The binder covered a mixed surface on the PRC-barrel domain-containing protein of Pararhodobacter zhoushanensis: an exposed strand, a hydrophobic loop and a short helix.

Target sequence: MAEHSSTLVSASDVTGATVYGPDESKIGSIDRVMIDKTTGKVAYAIMSFGAILVGLGGQERPVPWGALRYDPSLGGFRTDVTQQQLADAPETKERWQNDRDWEERTHLSFGLAPYWA

Starting minibinder, 69 residues: GKLVTFKEFKEYLKKNFGDKAKELIEFLEKLVEKKGGYAFFFIPAKVIKKIKNPKELKIFIDAIKKANQ

Computed backbone of the complex, before any changes:
């Protein structure tokens, strides 16, 4: 009997997962996800990146979920997002998740349709 | 906050301070190497606002070295 490939990934396999670029270099990791509570869709991964120095803080950024692709062979996620795209994305601010204009600009900066559309 | 890439930060330091930033750049490159495993590193853009002249650069170098002892 043939088995089909699953389209599911467990939440525990998402948290802490490494995110890889096109050359399989480690770009960062997923700290947590933001789920649209009205639809159940994952809207963002909150990614952590390399922190150069104590006192400059860790660099954390919401990344639209559509920018990431799970890859079982790597045990993590792949992305085509560039370092410059993350730097040029709308500035993260307090309560960004309550600011639909910010969310629209963010999705557009990654070339993605908003998750609520 | 607004972020810049590590490459952009190094370019800013070289352009505005030349040889005076050499020590800081070498220190930061060693820290990135020590924290290896990640290809993406960012600096908050507001850090650049604190480093506008050689005196502030020296203060920043001293503070960063002390914070990473």
């Amino acid at each position: 009997m043939a088995e089909h490939s699953s389209t599911l990934v467990s939440a525990s396999d998402v948290t802490g997962a490494t995110v890889y670029g096109p050359d399989e270099s480690k770009i960062g990791s997923i700290d947590r996800v933001m789920i649209d509570k009205t639809t159940g869709k994952v809207a963002y991964a909150i990614m952590s990146f390399g922190a150069i120095l104590v006192g400059l803080g860790g660099q954390e950024r919401p990344v639209p979920w559509g920018a990431l692709r799970y890859d079982p062979s790597l045990g993590g996620f792949r992305t085509d997002v560039t370092q410059q795209q993350l730097a040029d994305a709308p500035e993260t601010k307090e309560r960004w998740q309550n600011d639909r204009d910010w969310e629209e600009r963010t999705h557009l900066s990654f070339g993605l349709a908003p998750y609520w559309a | 906050g607004k972020l810049v890439t590590f490459k952009e930060f190094k370019e800013y330091l070289k352009k505005n301070f030349g040889d005076k930033a050499k020590e800081l750049i070498e220190f930061l490159e060693k820290l990135v190497e020590k924290k290896g495993g990640y290809a993406f590193f960012f600096i908050p853009a507001k850090v650049i606002k604190k480093i506008k002249n050689p005196k502030e650069l020296k203060i920043f170098i001293d503070a960063i070295k002390k914070a990473n002892q």

Every structure and binding effect below came from computation, not measurement. Each mutant was built on, and compared with, the best design so far, called the incumbent. Substitutions always refer to the binder.

## Mutant 1

Given F40Q and P44F, the model expected greatly diminished binding. Binder Phe40 had rested against target Ile27, Phe49 and Leu86, while Pro44 only grazed the target. No reliable pose emerged, perhaps because polar glutamine suited that hydrophobic site poorly.

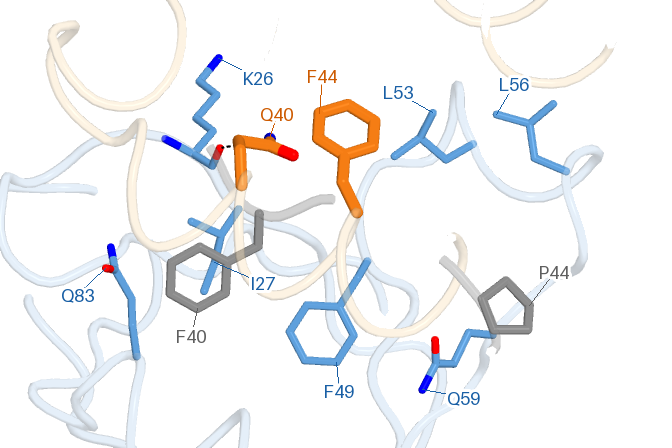
F40Q and P44F near target Ile27, Phe49 and Leu56, with old side chains gray, new ones orange and target residues blue. Throughout, dashed lines are the polar contacts of just the one model drawn; a bond that most other predictions lack is treated as absent in the text.

## Mutant 2

As a result of Y38W, A39S and F40Y, predicted affinity rose. In the binder's loop, Trp38 lay against target Lys26 and Ile27, and Ser39 added a hydrogen bond to target Ser25. Tyr40 gave up target Phe49 and a backbone bond to Gly50, but hydrogen-bonded to the backbone of Val81 and Gln83. The new hydroxyls plausibly helped, though credit could not be divided. This became the incumbent.

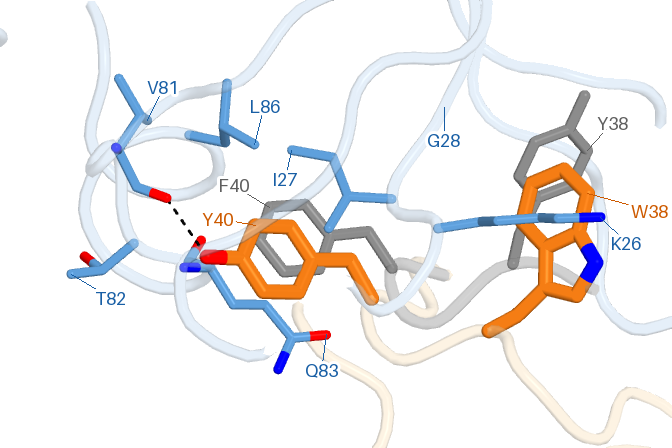
F40Y and Y38W with target Lys26, Ile27, Val81 and Gln83.

## Mutant 3

Binding was examined for L3E with S39V, and the prediction was a heavy loss. Binder Leu3 had packed against target Gln59 and Arg61, and valine lacked the hydroxyl that Ser39 offered target Ser25. The complex could not be modelled reliably, leaving the cause open.

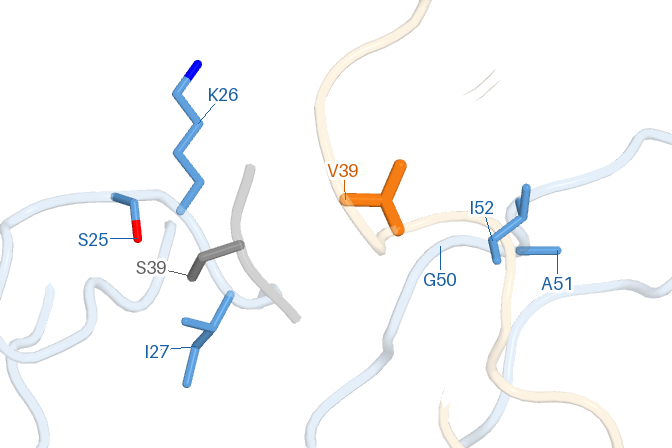
S39V, laid onto the earlier pose, beside target Ser25, Lys26 and Ile27.

## Mutant 4

With W38Y, I43Y and N68L, the binder was predicted to bind far more weakly than the incumbent. Its placement was uncertain. Leucine could not repeat the hydrogen bond from binder Asn68 to the backbone of target Val54. Tyr38 had been tolerated in the starting design, so the other substitutions were perhaps likelier causes.

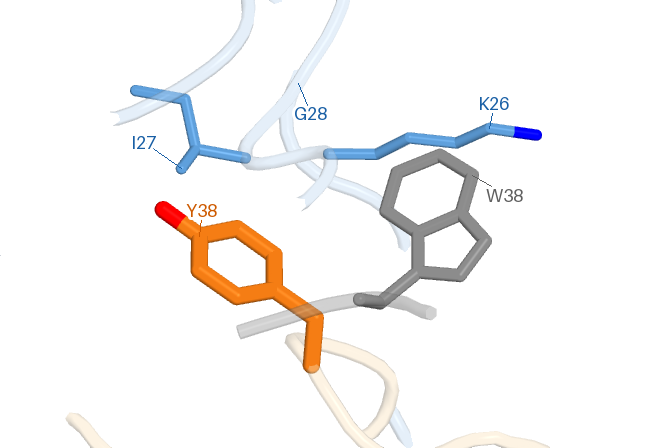
W38Y, laid onto the earlier pose, beside target Lys26, Ile27 and Gly28.

## Mutant 5

Against the target, Y40N with F41W performed far worse in the model, which found no dependable pose. Asparagine was probably too short and polar to replace the binder's Tyr40 between target Ile27 and Leu86. Tryptophan may also have crowded target Ile52, where Phe41 had fitted.

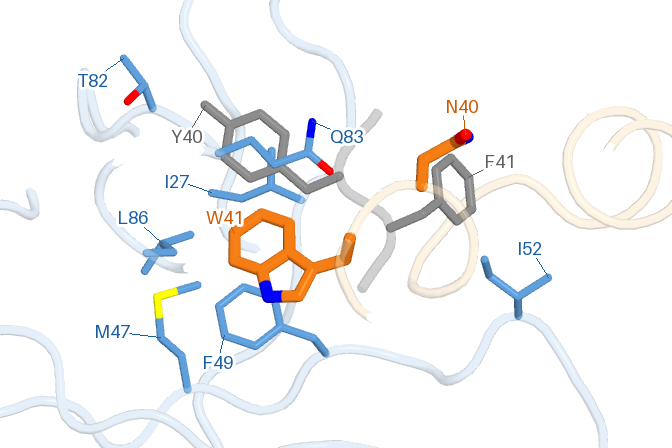
Y40N and F41W, laid onto the earlier pose, near target Ile27, Ile52 and Leu86.

## Mutant 6

It seemed that K15E, W38S and A67L left predicted affinity lower. Binder Lys15 and Ala67 had made little or no contact, whereas Trp38 had covered target Lys26 and Ile27. Losing that ring was a plausible cause, but the new pose was too uncertain to tell.

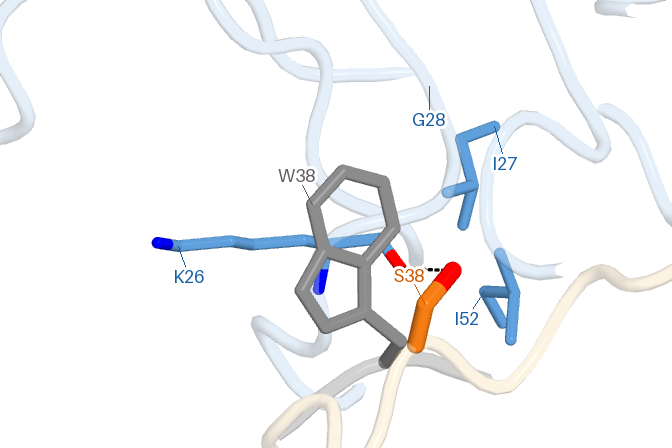
W38S near target Lys26, Ile27 and Gly28.

## Mutant 7

Given K2G and L3M, the model expected greatly improved binding. Binder Met3 kept leucine's contacts with target Gln59 and Arg61 and also reached Leu86 and Ala87. Gly2 largely released target Glu91, while Gly1 gained backbone hydrogen bonds to target Ala87 and Ala89. A flexible terminus and a longer, unbranched side chain may have settled in together. Both substitutions were carried forward.

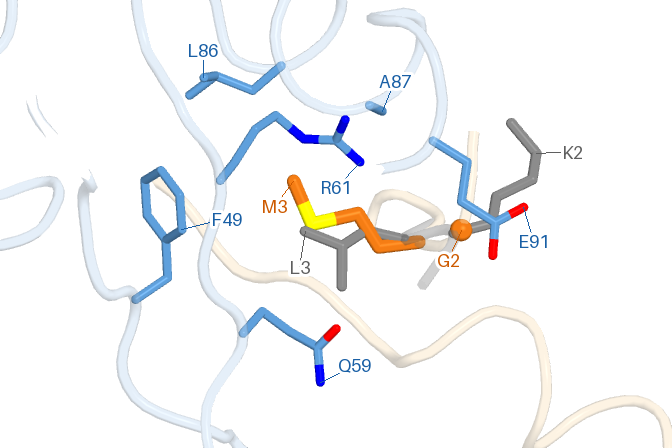
L3M and K2G with target Gln59, Arg61, Leu86, Ala87 and Glu91.

## Mutant 8

As a result of F6D, E8Q and L28G, much predicted affinity was lost. Binder Phe6 and Leu28 had covered target Ile52 and Leu53, and Glu8 had hydrogen-bonded to target Gln84. All these contacts faded and the pose shifted, with Asp6 meeting target Gln83 instead. Stripping hydrophobic side chains from two helices may also have loosened the binder's fold.

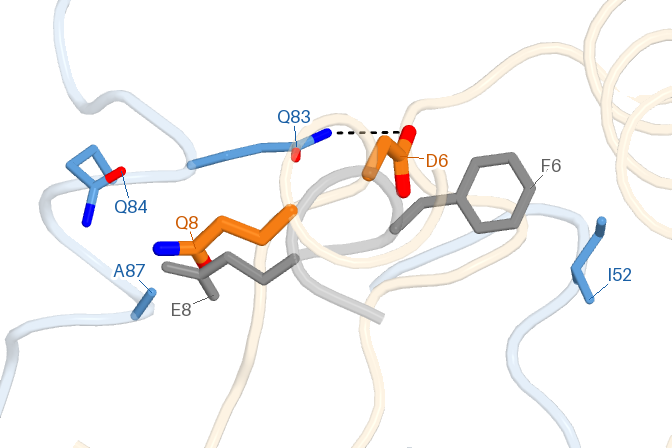
F6D and E8Q near target Ile52, Gln83 and Gln84.

## Mutant 9

For L31K with G36E, the computed result was a gain in binding. Binder Leu31 had touched target Ile52, whereas Lys31 lay against Leu53, presumably using its hydrocarbon stem. Glu36 made no steady contact, and binder Trp38 and Asn68 added packing on target Gly28 and Leu53, respectively. These small shifts did not clearly explain the gain. The mutant became the incumbent.

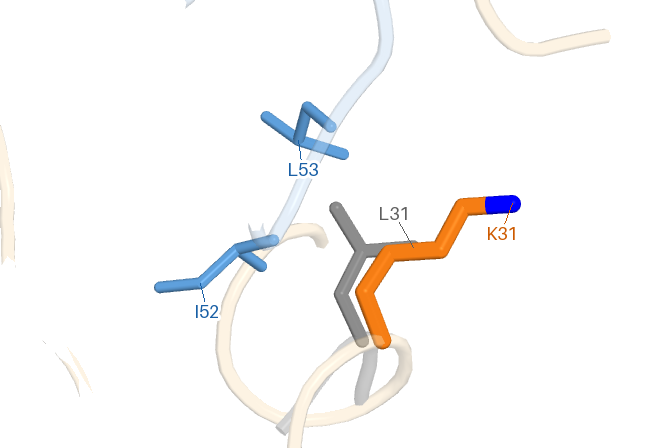
L31K beside target Ile52 and Leu53.

## Mutant 10

Carrying S39P, I64L and A67L, the binder was expected to bind much more weakly. Pro39 packed along the target strand but lost serine's hydrogen bonds to Ser25 and Lys26. Proline has neither a hydroxyl nor a backbone NH, which probably mattered here. Binder Leu64 still met target Leu53, and Leu67 stayed peripheral.

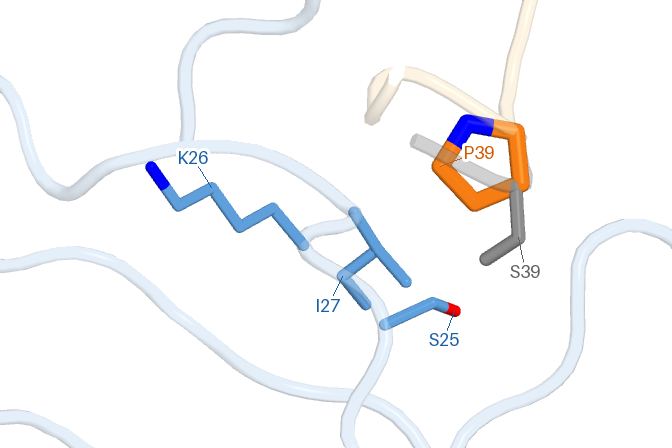
S39P against target Ser25, Lys26 and Ile27.

## Mutant 11

G37Y with F41N performed far worse than the incumbent in the prediction. Binder Tyr37 traded glycine's backbone hydrogen bond to target Lys26 for side-chain packing. Asn41 still touched target Ile52 but lost the backbone bond to Gln83. Extra bulk apparently could not make up for these changes.

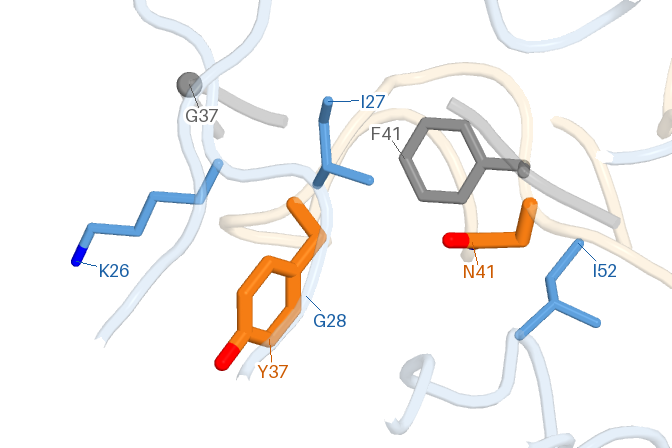
G37Y and F41N, with the old binder laid onto the new pose, near target Lys26, Ile27 and Ile52.

## Mutant 12

G1H and F41T appeared to leave modelled affinity far lower. His1 lost the backbone hydrogen bonds that binder Gly1 had made to target Arg61, Ala87 and Ala89, suggesting little room for a side chain. Thr41 retained its predecessor's contacts, although binder Phe6 lost touch with target Ile52.

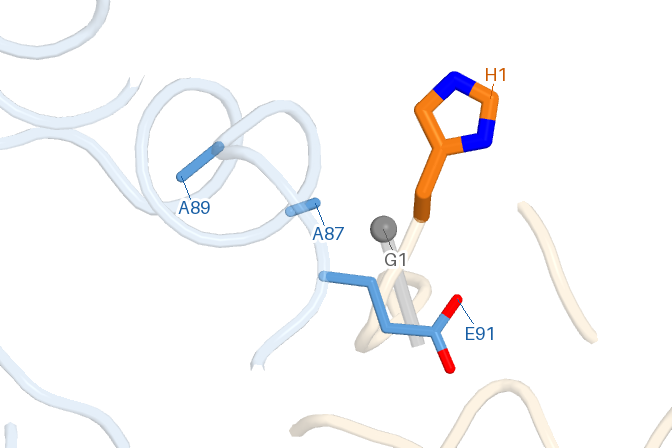
G1H near target Ala87, Ala89 and Glu91.

## Mutant 13

Given F6Y and I43L, binding was expected to be sharply diminished. Binder Tyr6 only brushed target Ile52, and Leu43 only brushed target Leu56, where their predecessors had packed. An added hydroxyl or altered branching may have been enough to spoil the fit against this hydrophobic loop.

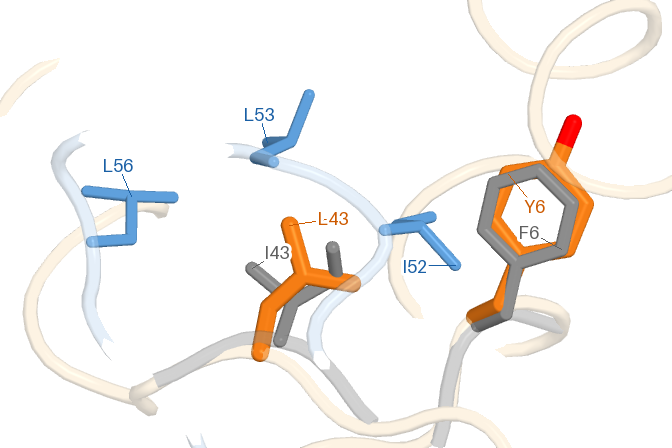
I43L and F6Y near target Ile52, Leu53 and Leu56.

## Mutant 14

As a result of M3A, G37A and V47I, predicted affinity fell steeply. No trustworthy pose was obtained. Alanine lacked the reach of binder Met3 toward target Leu86, but the other changes also touched the interface: Gly37 had bonded to target Lys26, and Val47 had packed against target Leu56.

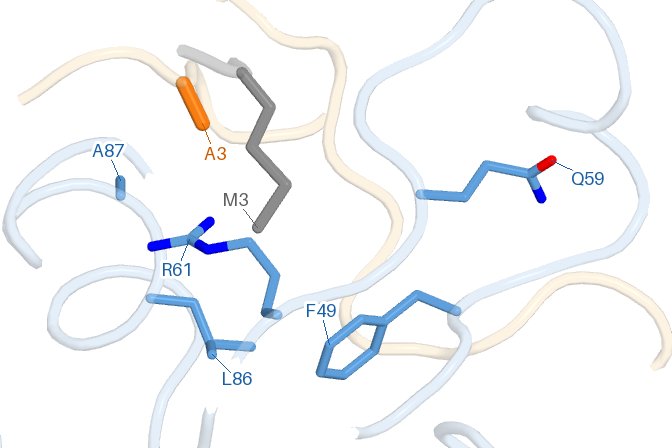
M3A near target Gln59, Arg61, Leu86 and Ala87.

## Mutant 15

Binding of the F41M and F42W mutant was computed as a large loss. Binder Phe41 had faced target Ile52, and Phe42 had nestled among target Phe49, Gln83, Leu86 and Ala87. Both replacements were hydrophobic, so shape may have mattered, though no reliable pose was available to show it.

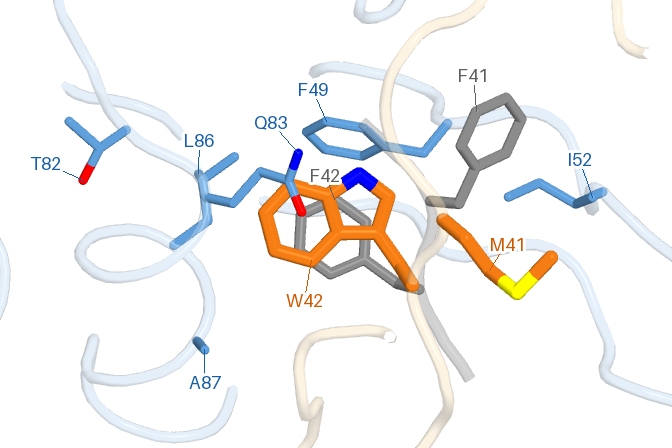
F42W and F41M near target Phe49, Ile52, Gln83 and Leu86.

## Mutant 16

With M3A and E8D, the binder was predicted to bind far more weakly. Ala3 barely reached target Gln59, Arg61 and Ala87 and lost Leu86, while Asp8 lost the hydrogen bond to target Gln84. Both side chains were probably too short, even though aspartate preserved the charge.

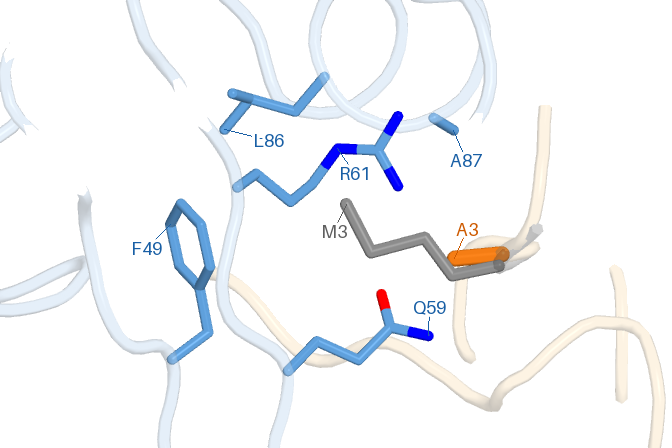
M3A with target Gln59, Arg61, Leu86 and Ala87.

## Mutant 17

Against the target, M3F, Y40F and A67E performed far worse in the model. Binder Phe3 kept target Gln59 and Arg61 but missed Leu86 and Ala87. Phe40 preserved tyrosine's packing but, without the hydroxyl, lost the bond to the backbone of target Val81. Glu67 stayed marginal, so the first two changes seemed likelier causes.

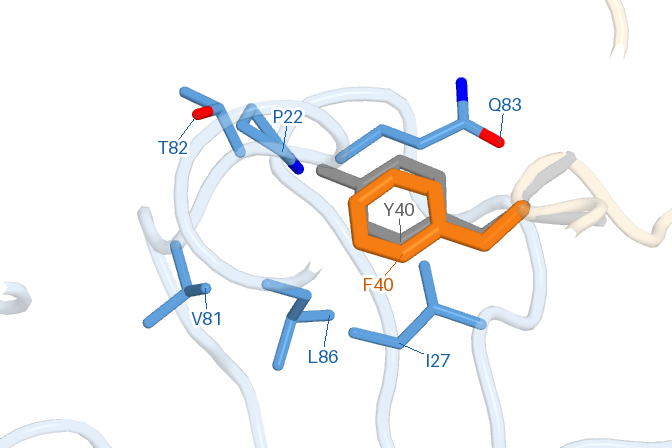
Y40F with target Ile27, Val81, Thr82, Gln83 and Leu86.

## What the target wanted

The best design was mutant 9, which combined K2G, L3M, L31K, G36E, Y38W, A39S and F40Y. It was predicted to bind far better than the start, with a confidently modelled interface.

Final sequence: GGMVTFKEFKEYLKKNFGDKAKELIEFLEKKVEKKEGWSYFFIPAKVIKKIKNPKELKIFIDAIKKANQ

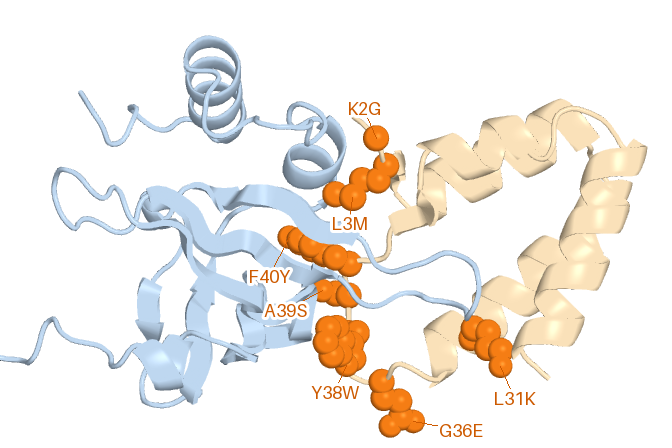
The whole final complex, with the target pale blue, the binder pale orange and the side chains that differ from the start as orange spheres.

No substitution was tested alone, so preferences at single positions remained inferences. The predictions favored a binder segment from 37 to 42 that joined hydrogen bonding with aromatic packing. Gly37 and Ser39 bonded to the target strand at Ser25 and Lys26, with Trp38 lying over it. Tyr40 supplied a ring for target Ile27 and Leu86 and a hydroxyl for the Val81 backbone, while Phe41 met target Ile52 and Phe42 met Phe49.

At the binder's N-terminus, the predictions favored two glycines and then a long, flexible Met3, with Glu8 reaching target Gln84. The target's Ile52, Leu53 and Leu56 were best covered by closely fitted hydrophobic side chains, including binder Phe6, Leu28 and Ile43, with Lys31 and Asn68 alongside.

The changes to avoid, going by the predictions, were small polar residues in the aromatic positions, side chains at 1 or 37, loss of the hydroxyls at 39 and 40, and shortening at 3 or 8. Even conservative hydrophobic swaps at 41 to 43 appeared only in mutants predicted to bind much more weakly.